Engineer: A phenylalanine juts from a strand of our target, a bacterial ATP-binding protein, possibly just one domain of it.

The target sequence is: MTTKKSSTKTDSSCEVRISISDLSREVELEVALSKSDVLALVNSAINSGSALILDDVKGRQVIIPAAKIAFVEIGDPTARKVGFGSL

The starting minibinder, 93 residues long, is: GPYKYTLRIEYYREKNGEPEVEVIDLRLTDEEYERLRRFMRLARRRVAKRPAGPKKYRIVIEVGDDPEISQLILFLTEEEAEEMLREILEALQ

Backbone model:
């Protein structure tokens, strides 16, 4: 992604849920990236066989080896009915 | 109109060393969308229970009512991906 974006009026954040193979738990975090930016990072990690690295809005970094990822869901940070993670 | 939701499915695979993607674009009624949501909740649980390992196939599912789009990326073996794509399409019927 080569887009330089410094928007002060639009919230460029999203919620990311990552399911890790062999575990019964998901990693959930909010990141200060657009949904398209997160998708690009996920695709890059998978294509290169490297780790997915995400920084949450509270300053924690999450590092997950690509081979350990079962699925990733990317959505809005509010509790909306769009998507598949919550019913 | 009765087709409020958009659905885009991108099926990524590697065949004979070459990348290949198939794209399916659909519009869904509220009922079709709810069927997809119910199916995908169960399918996510199934996928999450599979062992870790190299998963060469991806299915990217984008669904929503613009601008509220949710994206789900499933990482699967070849057999899992073929079955999953078939099941997704059947859930919409």
């Amino acid at each position: 992604m080569t887009t330089k974006k410094s928007s002060t009026k639009t919230d460029s954040s999203c919620e990311v849920r990552i399911s890790i193979s062999d575990l019964s738990r998901e990693v959930e975090l909010e990141v200060a990236l657009s949904k398209s930016d997160v998708l690009a990072l996920v695709n890059s990690a998978i294509n290169s066989g490297s780790a997915l690295i995400l920084d949450d809005v509270k300053g924690r970094q999450v590092i997950i080896p690509a081979a350990k990822i079962a699925f990733v869901e990317i959505g809005d940070p509010t509790a909306r009915k769009v998507g598949f993670g919550s019913l | 109109g009765p087709y409020k939701y958009t659905l885009r499915i991108e099926y990524y695979r590697e065949k004979n060393g070459e990348p290949e993607v198939e794209v399916i674009d659909l519009r869904l009624t509220d009922e079709e969308y709810e069927r997809l949501r119910r199916f995908m909740r169960l399918a996510r649980r199934r996928v999450a229970k599979r062992p870790a390992g190299p998963k060469k196939y991806r299915i990217v599912i984008e669904v929503g009512d613009d601008p509220e789009i949710s994206q789900l990326i499933l990482f699967l073996t070849e057999e899992e991906a073929e079955e999953m794509l078939r099941e997704i399409l059947e859930a919409l019927q």

How do they meet?

Analyst: That residue is target F71. The binder's fourth strand pairs with the target backbone at A70, V72 and I74, while its first helix covers target F84 and L87. Every judgment of binding here is computed from predicted structures, with nothing measured.

Engineer: What about R58L, in the binder's third strand? The arginine touches target I46 and hydrogen-bonds to N47.

Analyst: The mutant is a far better predicted binder and becomes the template, the design that further mutations build on. Leucine lies against target V42, N43 and I46, probably extending the hydrophobic cluster around binder F75.

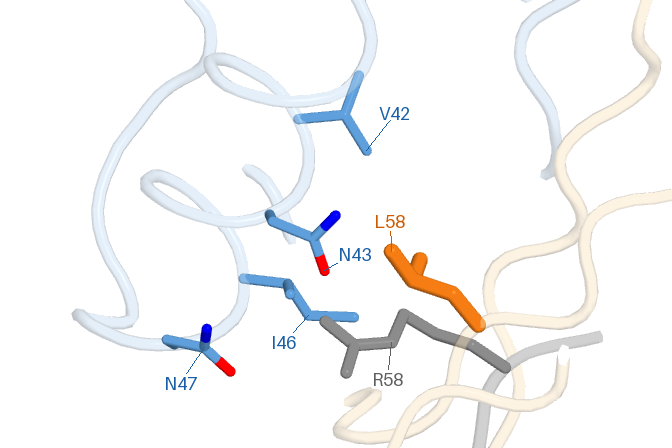
R58L with target V42, N43, I46 and N47, showing the old side chain in gray, the new in orange and target residues in blue. These views use one predicted model apiece and draw its polar contacts as dashes; the description keeps to bonds found in a majority of the models.

Engineer: And F75Q, in the fourth strand? The ring contacts target V42, I46, I69, A70 and V72.

Analyst: Computed binding goes down sharply. Glutamine adds hydrogen bonds to the backbone of target A66 and I69 but packs only against I46. In this template, those bonds apparently cannot replace the ring's burial.

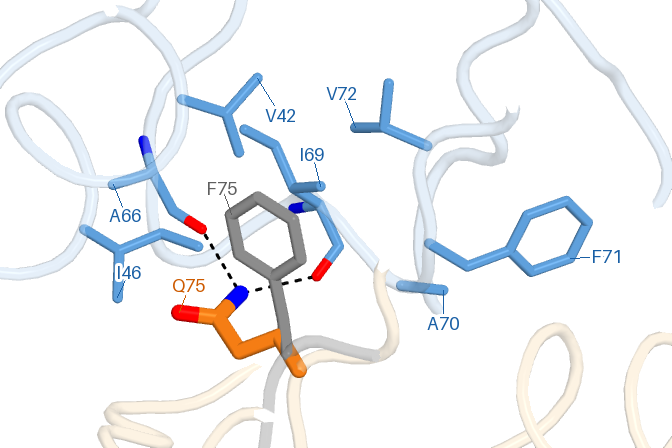
F75Q with target V42, I46, A66, I69, A70 and V72.

Engineer: Y57P changes a loop tyrosine that grazes target I46. What happens?

Analyst: It is predicted to bind far worse. Proline makes no lasting contact, and binder L58 loses target V42 and N43, suggesting that the altered loop displaces its neighbor.

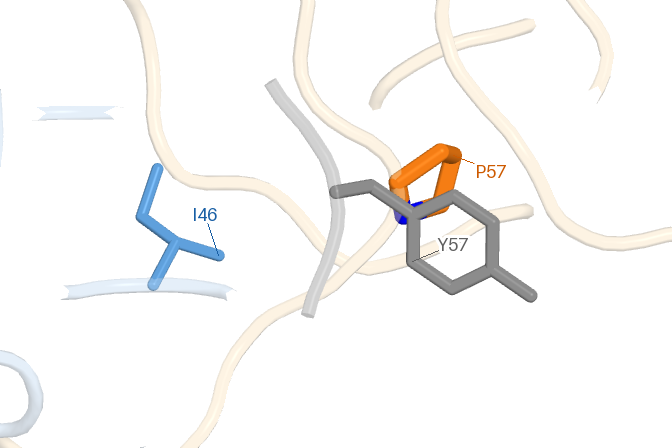
Y57P with target I46.

Engineer: How does R37A fare? That helix arginine rests against target L87.

Analyst: The modelled interface deteriorates. Alanine still touches L87, so the contacts don't explain the loss.

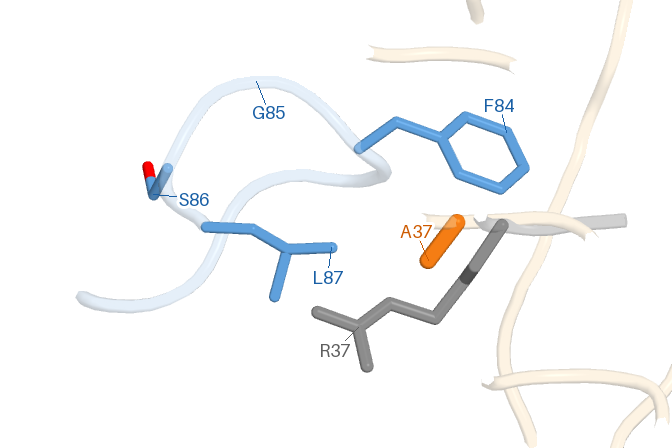
R37A with target F84, G85, S86 and L87.

Engineer: What about F75Y, adding a hydroxyl to the ring between target V42, I46 and V72?

Analyst: This is a much poorer predicted binder, with no reliable placement on the target. The hydroxyl may be hard to accommodate in that hydrophobic space.

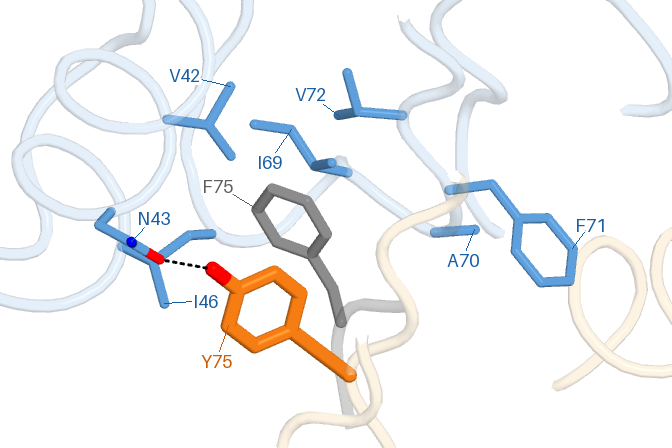
F75Y with target V42, I46, I69, A70 and V72.

Engineer: In the fourth strand, binder Q71 pairs with target I74 through the backbone alone. What does Q71I do?

Analyst: Computed binding goes up, and this becomes the template. Isoleucine keeps the pairing and adds packing against target K35 and I74. Its branched, nonpolar side chain likely suits both the strand and that surface.

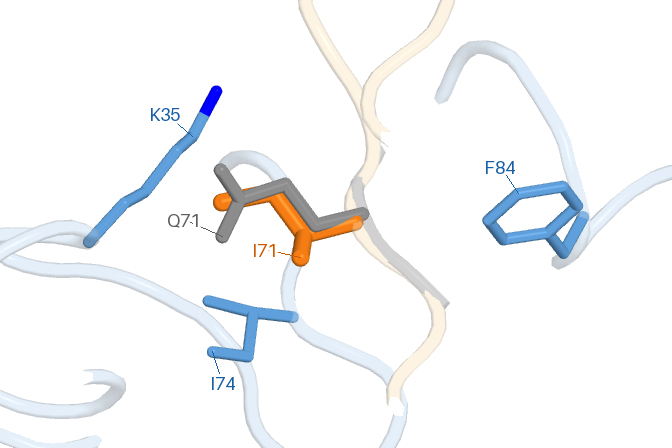
Q71I with target K35, I74 and F84.

Engineer: And F75Y on this template, where the phenylalanine has the same contacts as before?

Analyst: It is predicted to bind far more weakly. Tyrosine retains only target I46 and loses the backbone pairing with A70, again suggesting that the hydroxyl fits badly.

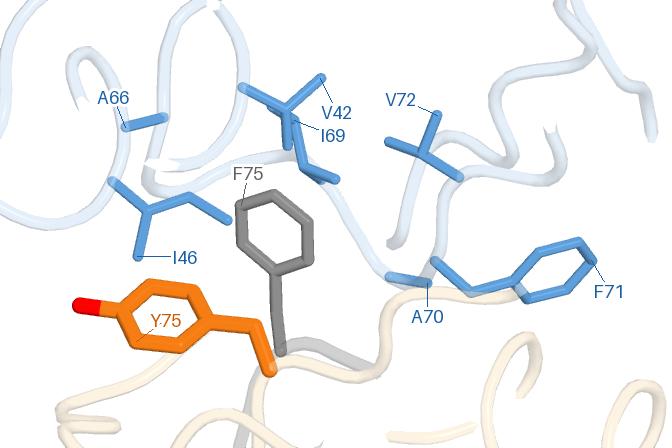
F75Y with target V42, I46, A66, I69, A70 and V72.

Engineer: Binder G53, in a loop, shares a backbone hydrogen bond with target A67. What follows from G53S?

Analyst: Predicted binding is about the same, so the template stays. Serine keeps that bond, which needs no particular side chain.

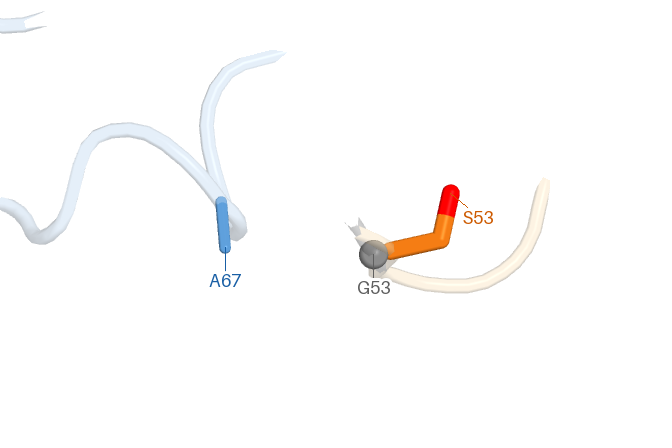
G53S with target A67.

Engineer: E10Q removes a charge from the first strand, where the glutamate just brushes target L39. What is the result?

Analyst: Computed binding hardly moves, and the mutation isn't kept. Glutamine has no stable contact, so the position seems peripheral.

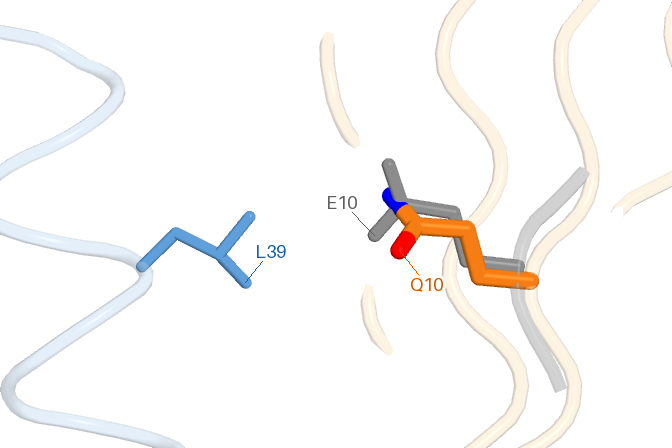
E10Q with target L39.

Engineer: Take T29S, Y57P, L58R and F75Q together. In the loops, T29 has no regular contact and Y57 skims target I46. Binder L58 touches target N43 and I46, and F75 occupies its hydrophobic patch.

Analyst: The modelled interface improves, making this the template. Binder S29 and P57 have no lasting contacts. R58 hydrogen-bonds to target N43 and N47, Q75 bonds to the backbone of target A66 and I69, and both touch I46. Y57P and F75Q each hurt alone beside L58, so perhaps positions 58 and 75 work as a matched pair, both nonpolar or both polar. No single mutation can be credited.

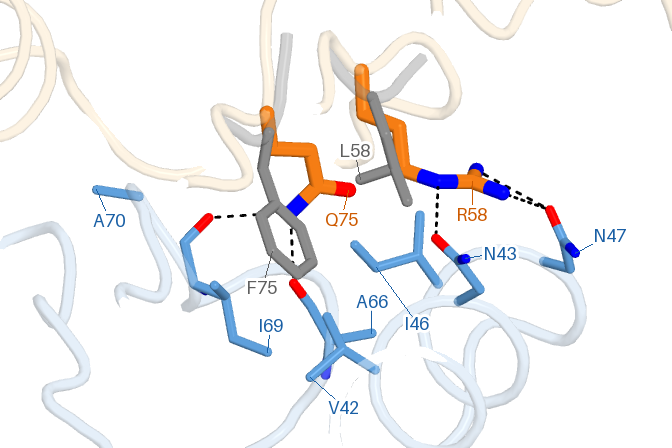
F75Q and L58R with target N43, I46, N47, A66, I69 and A70.

Engineer: What about A48K, P54E, V60E and L74F? Helix residue A48 grazes target S19, A70 and F71, and loop residue P54 grazes A67. On the binder's strands, V60 touches target L39 and L74 touches target F71.

Analyst: Computed binding goes down steeply. K48 gains a backbone bond to target D22, E54 has no stable partner, and E60 and F74 keep the old contacts. Binder L72 loses target F71, and I73 loses target V42. A charge against hydrophobic L39 is a plausible cause, though it isn't isolated.

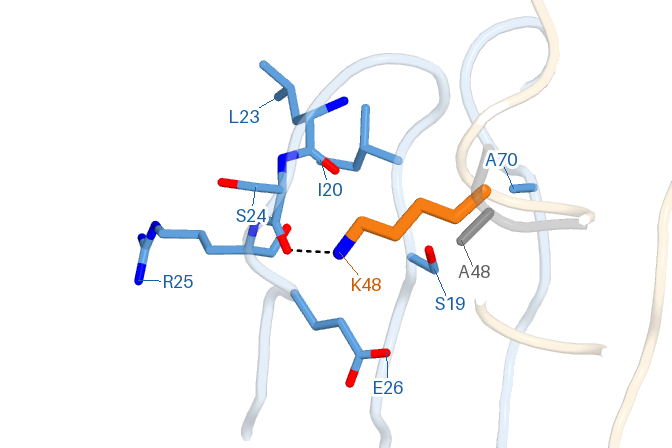
A48K with target S19, I20, L23, E26 and A70.

Engineer: And S70E, where the fourth-strand serine lightly touches target I74?

Analyst: It is predicted to bind about as well, and the template stands. Glutamate sits near the like charge of target E73, apparently at little cost.

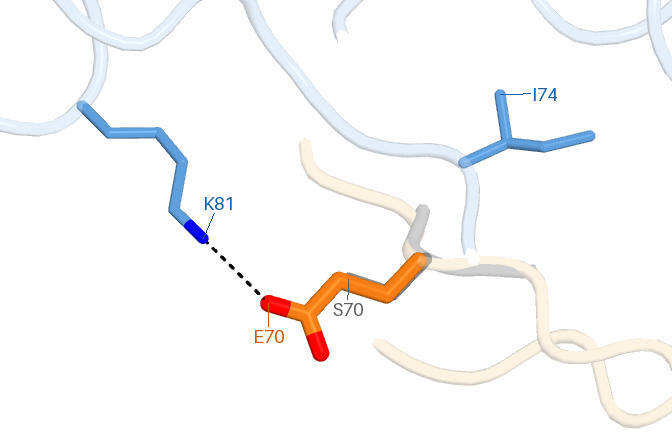
S70E with target I74 and K81.

Engineer: Consider R44I, E62V, L74V and Q75H. Helix residue R44 forms a salt bridge with target E73, lies near R17 and, like binder L74, touches target F71. Third-strand E62 brushes target L39, and Q75 bonds to target A66, I69 and A70.

Analyst: The mutant is a far poorer predicted binder, and it shifts on the target. I44 keeps target F71 without the salt bridge, V62 has no steady partner, and V74 moves to target I46, I69 and A70. H75 loses the A70 pairing. The helix gains target F84, but the lost polar anchors may matter more. The mutations' separate effects are unknown.

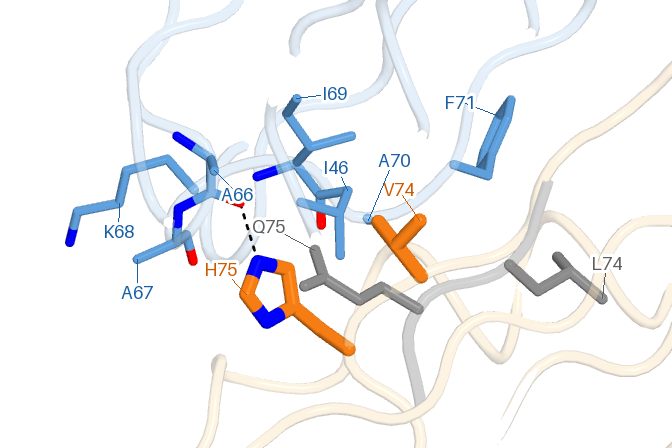
Q75H and L74V with target I46, A66, A67, I69, A70 and F71.

Engineer: What does G53W do? In this template the loop glycine only skims target A67.

Analyst: It is predicted to bind worse. Tryptophan also just skims A67, so contacts offer no explanation. The loop may tolerate a small serine better than a bulky ring.

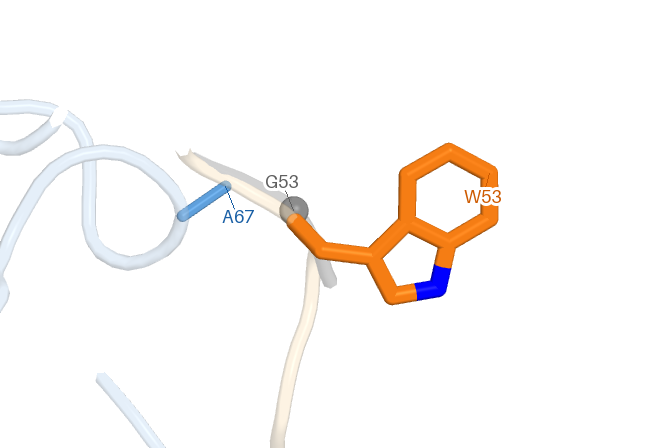
G53W with target A67.

Engineer: How about Q75E? The glutamine side chain touches target I46 and bonds to the backbone of A66 and I69.

Analyst: The modelled interface deteriorates greatly. Glutamate keeps target I46 and the A70 pairing but loses both other bonds. The likely reason is that an amide can donate hydrogen bonds to backbone carbonyls, while a carboxylate cannot.

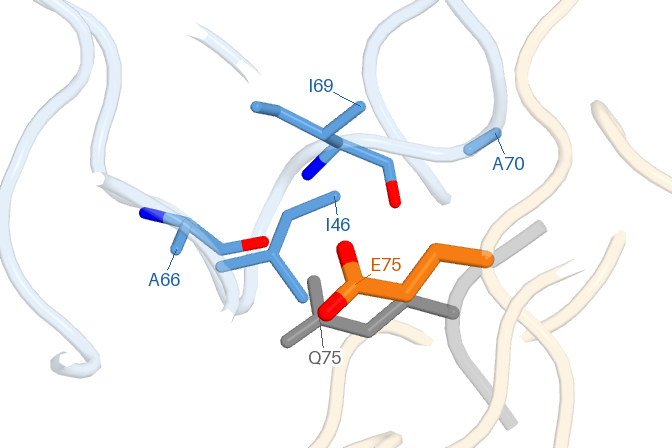
Q75E with target I46, A66, I69 and A70.

Engineer: And A48T, A52V, L72K and L74I? A48 brushes target S19, A70 and F71, while loop residue A52 bonds to target D22 and touches K68. Both strand leucines lie against target F71, with L72 also reaching E73.

Analyst: It is predicted to bind much more weakly, with no dependable arrangement from which to read contacts. Disturbed packing around target F71 or a crowded loop could be responsible.

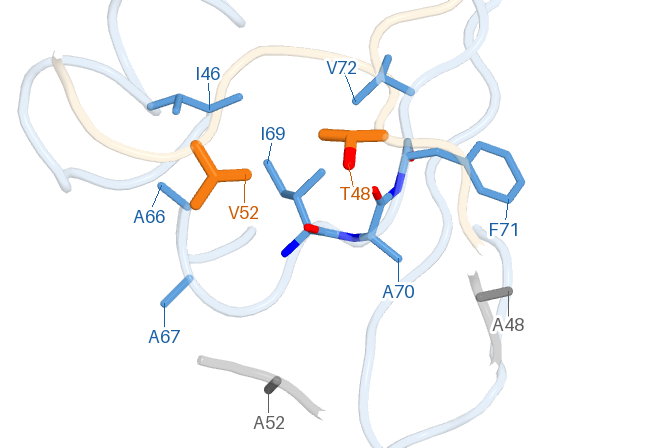
A52V and A48T, laid onto the template's pose, with target A66, A67, I69, A70 and F71.

Engineer: What of R37L? That helix arginine now only grazes target F84 and L87.

Analyst: Computed binding is essentially unchanged, so arginine stays. Leucine touches target S86, while binder L74 loses target F71. Since alanine hurt earlier, some bulk may help here, though the templates differ.

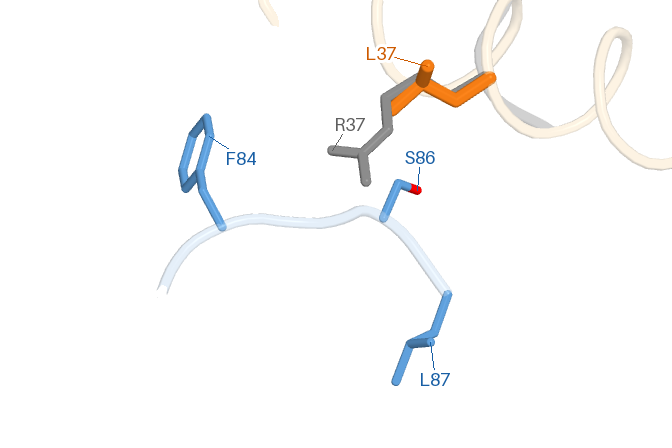
R37L with target F84, S86 and L87.

Engineer: Which design comes out best?

Analyst: The one carrying T29S, Y57P, Q71I and F75Q, with position 58 back to arginine. It is predicted to bind far better than the start, and its interface is modelled with confidence.

Its sequence is: GPYKYTLRIEYYREKNGEPEVEVIDLRLSDEEYERLRRFMRLARRRVAKRPAGPKKPRIVIEVGDDPEISILILQLTEEEAEEMLREILEALQ

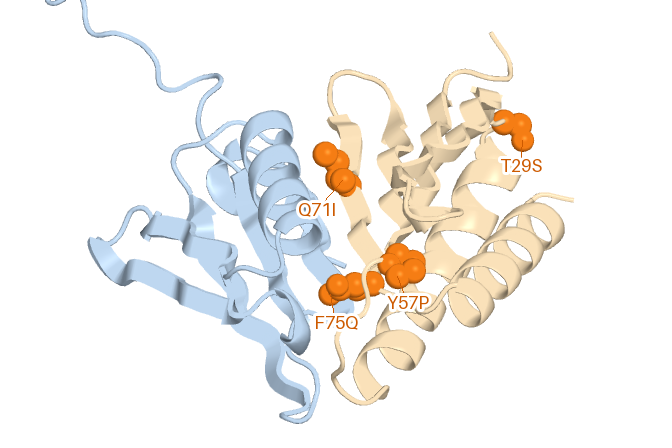
The final complex, with the target pale blue, the binder pale orange and side chains that differ from the start as orange spheres.

Engineer: So what does this target want from a binder?

Analyst: The predictions favor a strand paired with target A70, V72 and I74, with nonpolar side chains on both faces. Binder I71 and I73 cover target L39 and I74, while binder L72 and L74 flank target F71. Binder R44 adds a salt bridge to target E73.

Near target I46, they favor binder positions 58 and 75 chosen together: leucine with phenylalanine or, in the best design, arginine with glutamine alongside P57 and S29. They disfavor tyrosine or glutamate at 75, tryptophan at 53, alanine at 37, and either P57 or Q75 introduced alone beside L58. Less certainly, since those mutations came in groups, they argue against charges at 60 and 72 and against giving up R44.